# Mutating a nanobody against a DUF5678 domain

The starting design is a 124-residue nanobody (VHH) modelled against a DUF5678 domain-containing protein from the TACK group. All structures and outcomes here are computed, and none has been tested by experiment.

Target sequence: MSEILVLFDEYDKNWSWFMEHYEELAERFDGEFVAIYQQRVVDHEKDIGSLMKRIRKKYPLGQVLVEFVSKEKLAFII

Starting nanobody: EVQLVESGGGLVQPGGSLRLSCAASGRGFSIYLGGWYRQAPGKGRELVAGIDWDDGSTGYADSVKGRFTISRDNAKNTLYLQMNSLRPEDTAVYYCAFIPFDYDDSGGRIPKYWGQGTLVTVSS

Folding the sequences together gives this model.
Amino acid sequence: MSEILVLFDEYDKNWSWFMEHYEELAERFDGEFVAIYQQRVVDHEKDIGSLMKRIRKKYPLGQVLVEFVSKEKLAFII
Amino acid sequence: EVQLVESGGGLVQPGGSLRLSCAASGRGFSIYLGGWYRQAPGKGRELVAGIDWDDGSTGYADSVKGRFTISRDNAKNTLYLQMNSLRPEDTAVYYCAFIPFDYDDSGGRIPKYWGQGTLVTVSS
């Protein structure tokens, strides 16, 4: 098993988890960035700079998915 | 904004070879991982090869080991896939993807950086 493919797989799992839970995350963290590690929210913040500073200190490089969530995005699509 | 352009697909006989390219452009773009996915008709998308952009370490799905070679050119932000000893089961649309570093100045996500895909058909 290649370590590189494992990193890709973990990133894909975090993305799939994020999409699967988007409505819930948008309800809880409207207007914020959420940080996802190992398929769970580990931090969130309105200011991406502050969030990324904390994430870099605590988590392995590139293994945290950071995405913006919004209730307006859901209403617009529907 | 980041744009990805795949090329090099086509029709080839079993046992043949093709070389795919994927050029990325855009400002503020730092690559962590590069990869090639494929999607055969009626099937899910699968990862076939990946590369660490910094140290060049590679990984391959079992189905393509020894036949496919992934590489990159850091100066051109270009990802390559050399496909040798092609089989009919390799027929698919091939997509490149880049995973950026999250901590520079933008969030990273798949498939924010997907190309349009390039069709590879392996048939007599």

Numbering runs sequentially along each chain and follows no antibody scheme.

The nanobody lies against a largely hydrophobic helix near the target's N-terminus. Its Leu33, Tyr37, Leu47 and Ile99 surround target Phe8, and Tyr37 also hydrogen-bonds to target Asp12. CDR3 extends to target Met52, Arg56 and Leu61, and its Arg109 forms a salt bridge with target Glu67.

Each candidate is made from, and compared with, the best design so far, called the template.

## Y103L

The Y103L candidate is predicted to bind on par with the template. In CDR3, Tyr103 rests against target Arg56 and hydrogen-bonds to it through the backbone. Leucine lies against target Ile48 and Met52 instead, apparently an even trade. The template is unchanged.

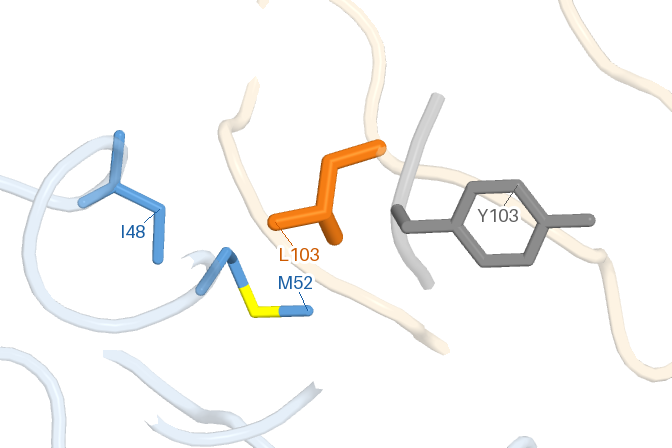
Y103L beside target Ile48 and Met52, with the old binder overlaid on the new pose, the old side chain gray, the new one orange and target residues blue. Throughout, dashed lines are the polar contacts of just the one model drawn; the text follows the consensus of the predictions, so the two can differ.

## G50D

With G50D, modelled binding drops. Gly50 of CDR2 just grazes target Ile4, Leu5 and Phe8, and with aspartate there is no reliable pose. A carboxylate is probably costly to bury against these nonpolar side chains, and the glycine stays.

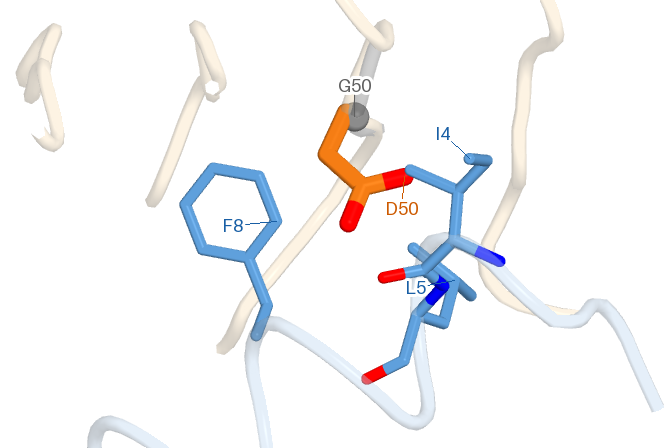
G50D overlaid on the earlier pose, near target Ile4, Leu5 and Phe8.

## I99L

Computationally, the I99L candidate binds better than the template. Both residues at this CDR3 position pack against target Phe8 and Tyr11, so the contacts alone do not explain the gain. Leucine branches farther from the backbone and may fit the two rings more comfortably. This candidate becomes the template.

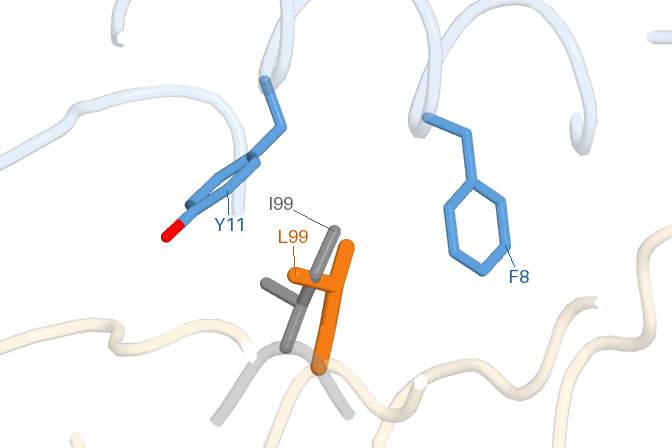
I99L with target Phe8 and Tyr11.

## G50E/D105N

Predicted binding falls sharply with G50E/D105N, and the candidate has no dependable pose. Asp105 of CDR3 has no lasting target contact, whereas Glu50 again brings an acid to the hydrophobic helix. That makes G50E the likelier cause, though the pair cannot be separated. Neither is kept.

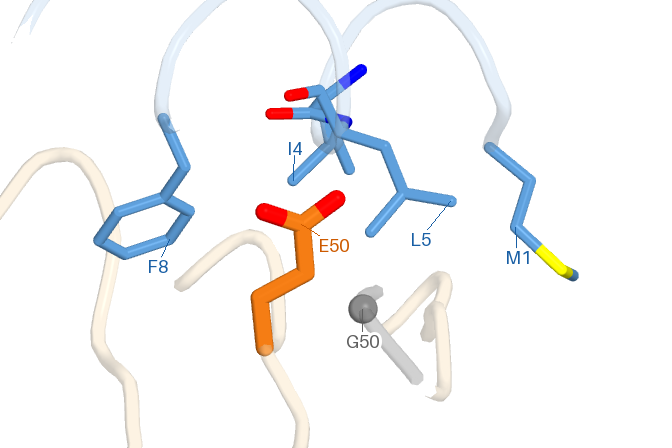
G50E near target Met1, Ile4, Leu5 and Phe8.

## A97I/K112Y

The A97I/K112Y candidate is expected to bind more weakly than the template. In CDR3, Ala97 lightly touches target Phe8, while Lys112 packs against target Tyr11, makes a backbone hydrogen bond to it and pairs with target Asp12. Tyrosine cannot form that salt bridge, and isoleucine may crowd Phe8. The new placement is uncertain and either mutation could be responsible, so both are dropped.

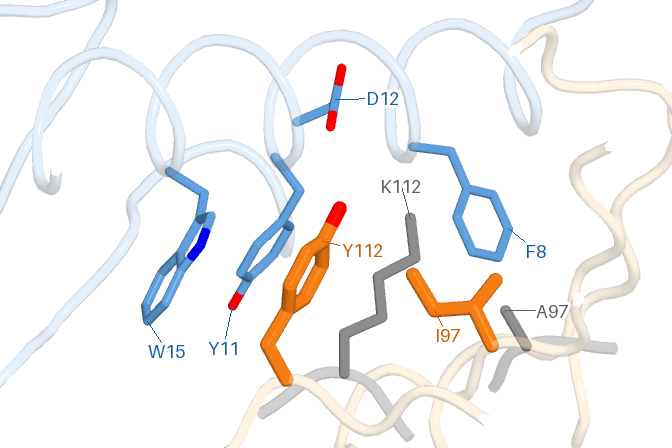
A97I/K112Y with target Phe8, Tyr11, Asp12 and Trp15.

## G50E/L99F

With G50E/L99F, binding drops steeply in the model, and no convincing pose emerges. Both positions border target Phe8, so a charge and a bulky ring arrive together where glycine and leucine fitted. Because acids at position 50 have already fared poorly, this says little about Phe99 itself. The template stands.

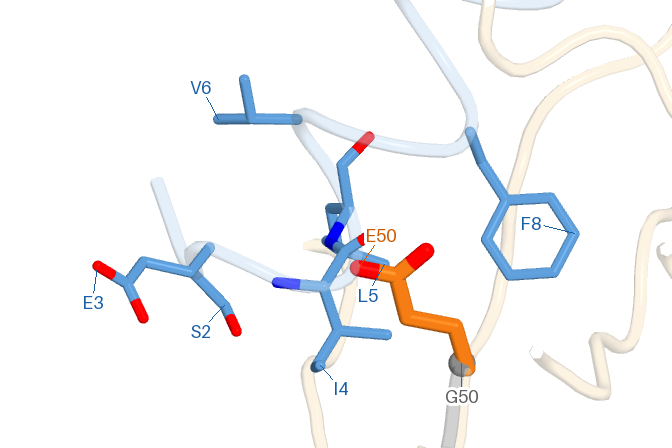
G50E overlaid on the earlier pose, along target residues Ser2 to Val6 and Phe8.

## L33F/G59T

In the calculation, L33F/G59T binds far less well than the template. Leu33 of CDR1 packs against target Leu7 and Phe8, and Gly59 of CDR2 skims target Ser2, Ile4 and Leu5. Both replacements add bulk close to the helix. Crowding is plausible, but without a trustworthy pose it cannot be located. Neither mutation is retained.

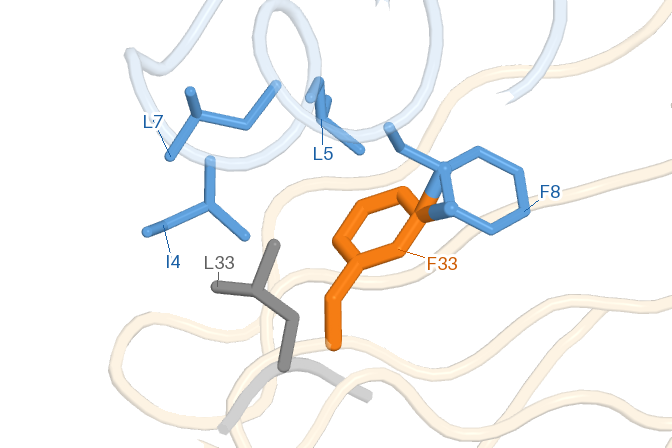
L33F with target Ile4, Leu5, Leu7 and Phe8.

## G59L/G107E

Computed binding is much weaker with G59L/G107E, and the pose is unresolved. Leucine adds bulk beside the start of the target helix, while glutamate replaces a CDR3 glycine that brushes target Ile48. Either poor fit or a charge beside a nonpolar residue could contribute. Both are discarded.

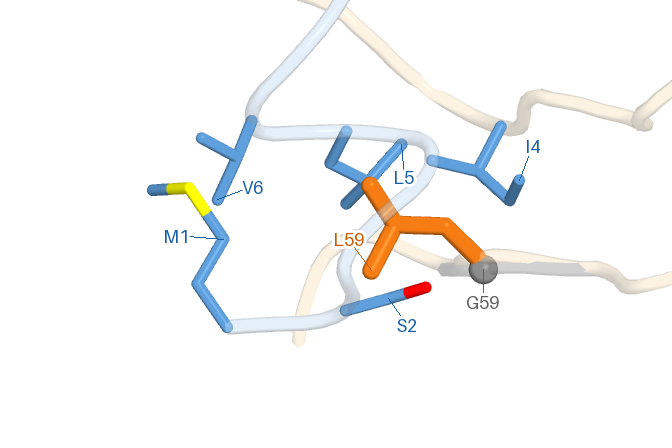
G59L overlaid on the earlier pose, near target Met1, Ser2, Ile4, Leu5 and Val6.

## G107M

The G107M candidate should, by prediction, bind about as well as the template. Methionine gives up the glycine's light touch on target Ile48 and finds no steady partner. Elsewhere, binder Arg109 gains packing against target Glu67 while binder Tyr103 leaves target Leu61. These shifts may offset each other, and the template is unchanged.

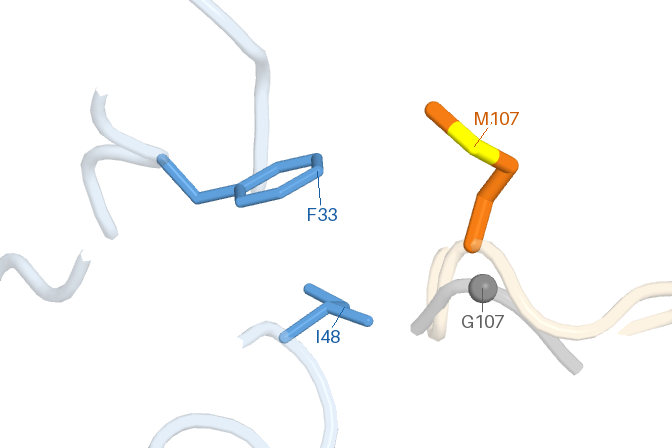
G107M with target Phe33 and Ile48.

## G107T

With G107T, modelled binding holds steady. Threonine grazes target Phe33 instead of Ile48, and binder Tyr103 stops packing against target Arg56 and Leu61. Position 107 seems to accept uncharged side chains without profiting from them, so glycine remains.

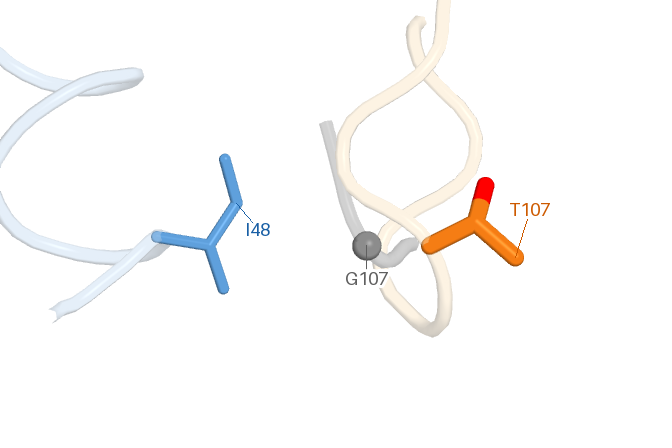
G107T with target Ile48.

## G35F

Computationally, G35F binds far worse than the template. Gly35 of CDR1 makes only slight contact with target Phe8, and the candidate cannot be placed with confidence. The glycine probably leaves room for the target's ring, which a second ring would fill. The mutation is rejected.

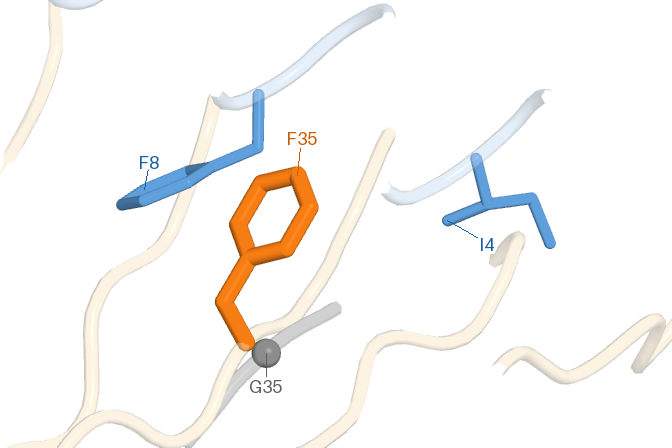
G35F with target Ile4 and Phe8.

## Y32W/G108I

Predicted binding stays level with Y32W/G108I. In CDR1, Tyr32 packs against target Leu61 and hydrogen-bonds to its backbone, while tryptophan lies against target Leu7 and Gly62 instead. In CDR3, Ile108 loses the glycine's faint contacts with target Ile48 and Met52. Binder Tyr103 also leaves target Leu61, and binder Ile110 loses a backbone hydrogen bond to target Tyr11. The new packing may compensate, but the pair is not adopted.

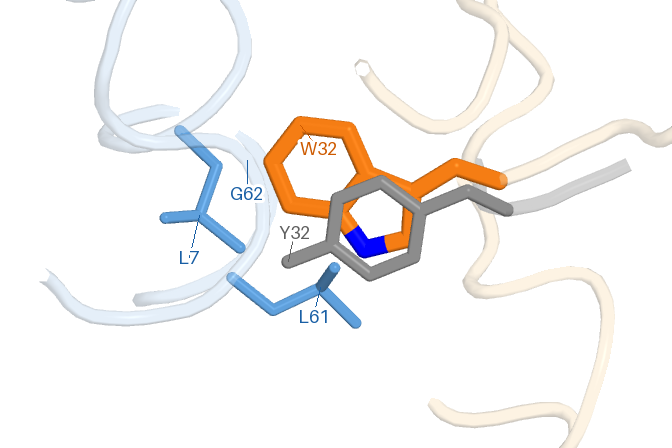
Y32W with target Leu7, Leu61 and Gly62.

## G59V

The G59V candidate is predicted to bind more weakly than the template, and its pose is uncertain. Here position 59 changes alone. Together with the threonine and leucine candidates, this suggests that the close approach to target Ser2, Ile4 and Leu5 leaves little space for a branched side chain. Glycine is retained.

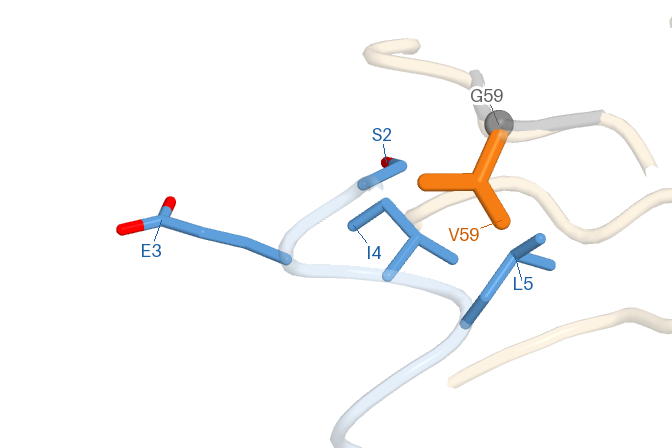
G59V overlaid on the earlier pose, near target Ser2, Glu3, Ile4 and Leu5.

## P111I

With P111I, binding rises greatly in the model. The contacts do not explain this: both residues at this CDR3 position only graze target Tyr11. Binder Tyr103 even loses its packing against target Arg56 and Leu61, and binder Ile110 its backbone hydrogen bond to Tyr11. Removing proline's backbone constraint may let the loop settle more favorably. The candidate becomes the template.

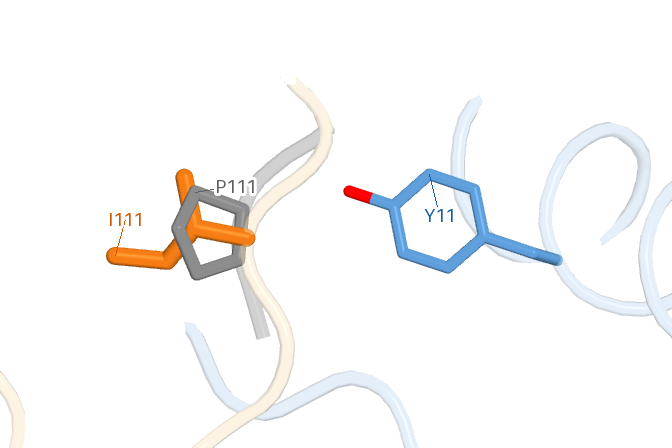
P111I with target Tyr11.

## D52R/P100V

In the calculation, D52R/P100V binds far better than the template. Asp52 of CDR2 scarcely reaches target Ile4, whereas arginine packs against it, plausibly using the nonpolar stem of its long side chain. At CDR3 position 100, neither proline nor valine holds a target contact, so any effect there is probably on loop shape. The credit cannot be divided, and both mutations enter the template.

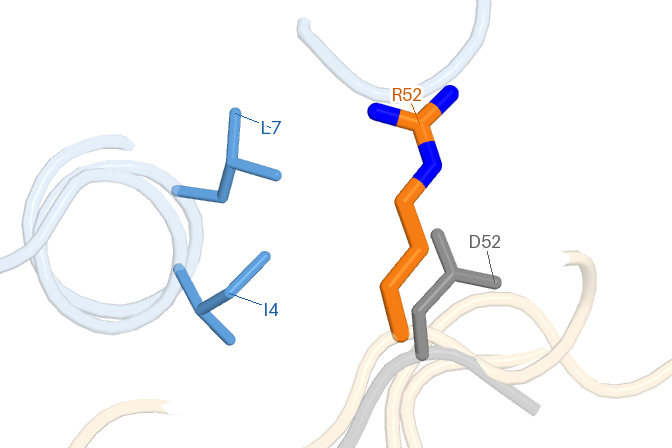
D52R with target Ile4 and Leu7.

## G50E/F101Y

Computed binding falls sharply with G50E/F101Y. Glu50 now packs against target Leu5, Leu7 and Phe8 and hydrogen-bonds to the backbone of Val6, Leu7 and Phe8. In CDR3, Tyr101 keeps the phenylalanine's contact with target Leu61 but loses Gly62.

Binder Thr58 and Lys65 gain hydrogen bonds to target Ser2 and Glu3, respectively, and binder Ala97 meets target Phe8, while binder Arg52 leaves target Ile4. The added contacts may not repay the cost of burying a charge, although F101Y could share the blame. Neither mutation is kept.

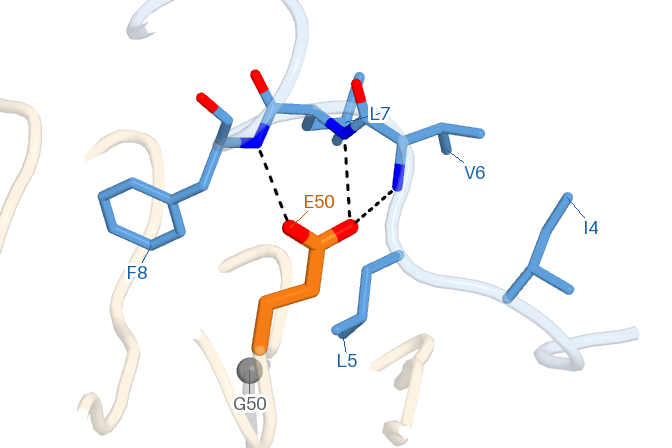
G50E along target residues Ile4 to Phe8.

## L33I/G35M

The L33I/G35M candidate is expected to bind more weakly than the template. Ile33 preserves the leucine's contacts with target Leu7 and Phe8 and adds Ile4. Met35 presses against Phe8, but framework Tyr37 loses its own packing on that ring. As with G35F, filling the space at position 35 may disturb the fit, though L33I is not tested separately. The template stands.

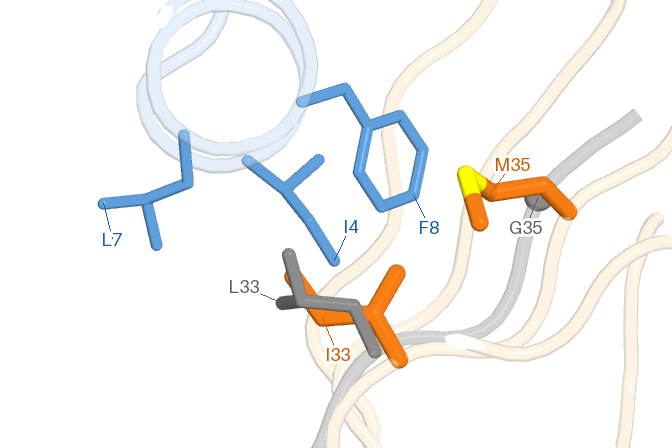
L33I/G35M with target Ile4, Leu7 and Phe8.

## The resulting design

The best design carries D52R/I99L/P100V/P111I. It has a confidently modelled interface and is predicted to bind far better than the starting nanobody.

Final sequence: EVQLVESGGGLVQPGGSLRLSCAASGRGFSIYLGGWYRQAPGKGRELVAGIRWDDGSTGYADSVKGRFTISRDNAKNTLYLQMNSLRPEDTAVYYCAFLVFDYDDSGGRIIKYWGQGTLVTVSS

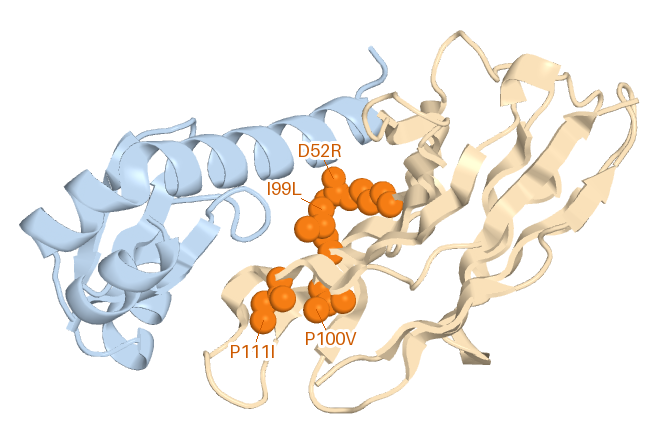
The final complex, with the target pale blue, the binder pale orange and side chains that differ from the start as orange spheres.

## What this target wants from a binder

The predictions favor a close hydrophobic fit around target Phe8, supplied by binder Leu33, Tyr37, Leu47 and Leu99. Along the same helix, binder Arg52 and Ser57 cover target Ile4, while binder Leu99, Ile110 and Lys112 meet target Tyr11. Beside the helix, the aromatic Tyr32 and Phe101 rest on the target's Leu61–Gly62 loop.

Polar partners complete the modelled interface. Target Asp12 takes a hydrogen bond from binder Tyr37 and a salt bridge from Lys112. Binder Arg109 pairs with target Glu67 and lies against Met52 and Val66, and binder Gly107 makes a backbone hydrogen bond to target Arg56.

The predictions also favor isoleucine over proline at binder position 111, and Arg52 and Val100 as a pair. Positions 103 and 107 tolerate the uncharged replacements tried. The predictions favor keeping glycine at 35, 50 and 59, where the helix passes close: avoid bulk at 35, acids at 50 and branched side chains at 59, even when a larger residue offers more contact.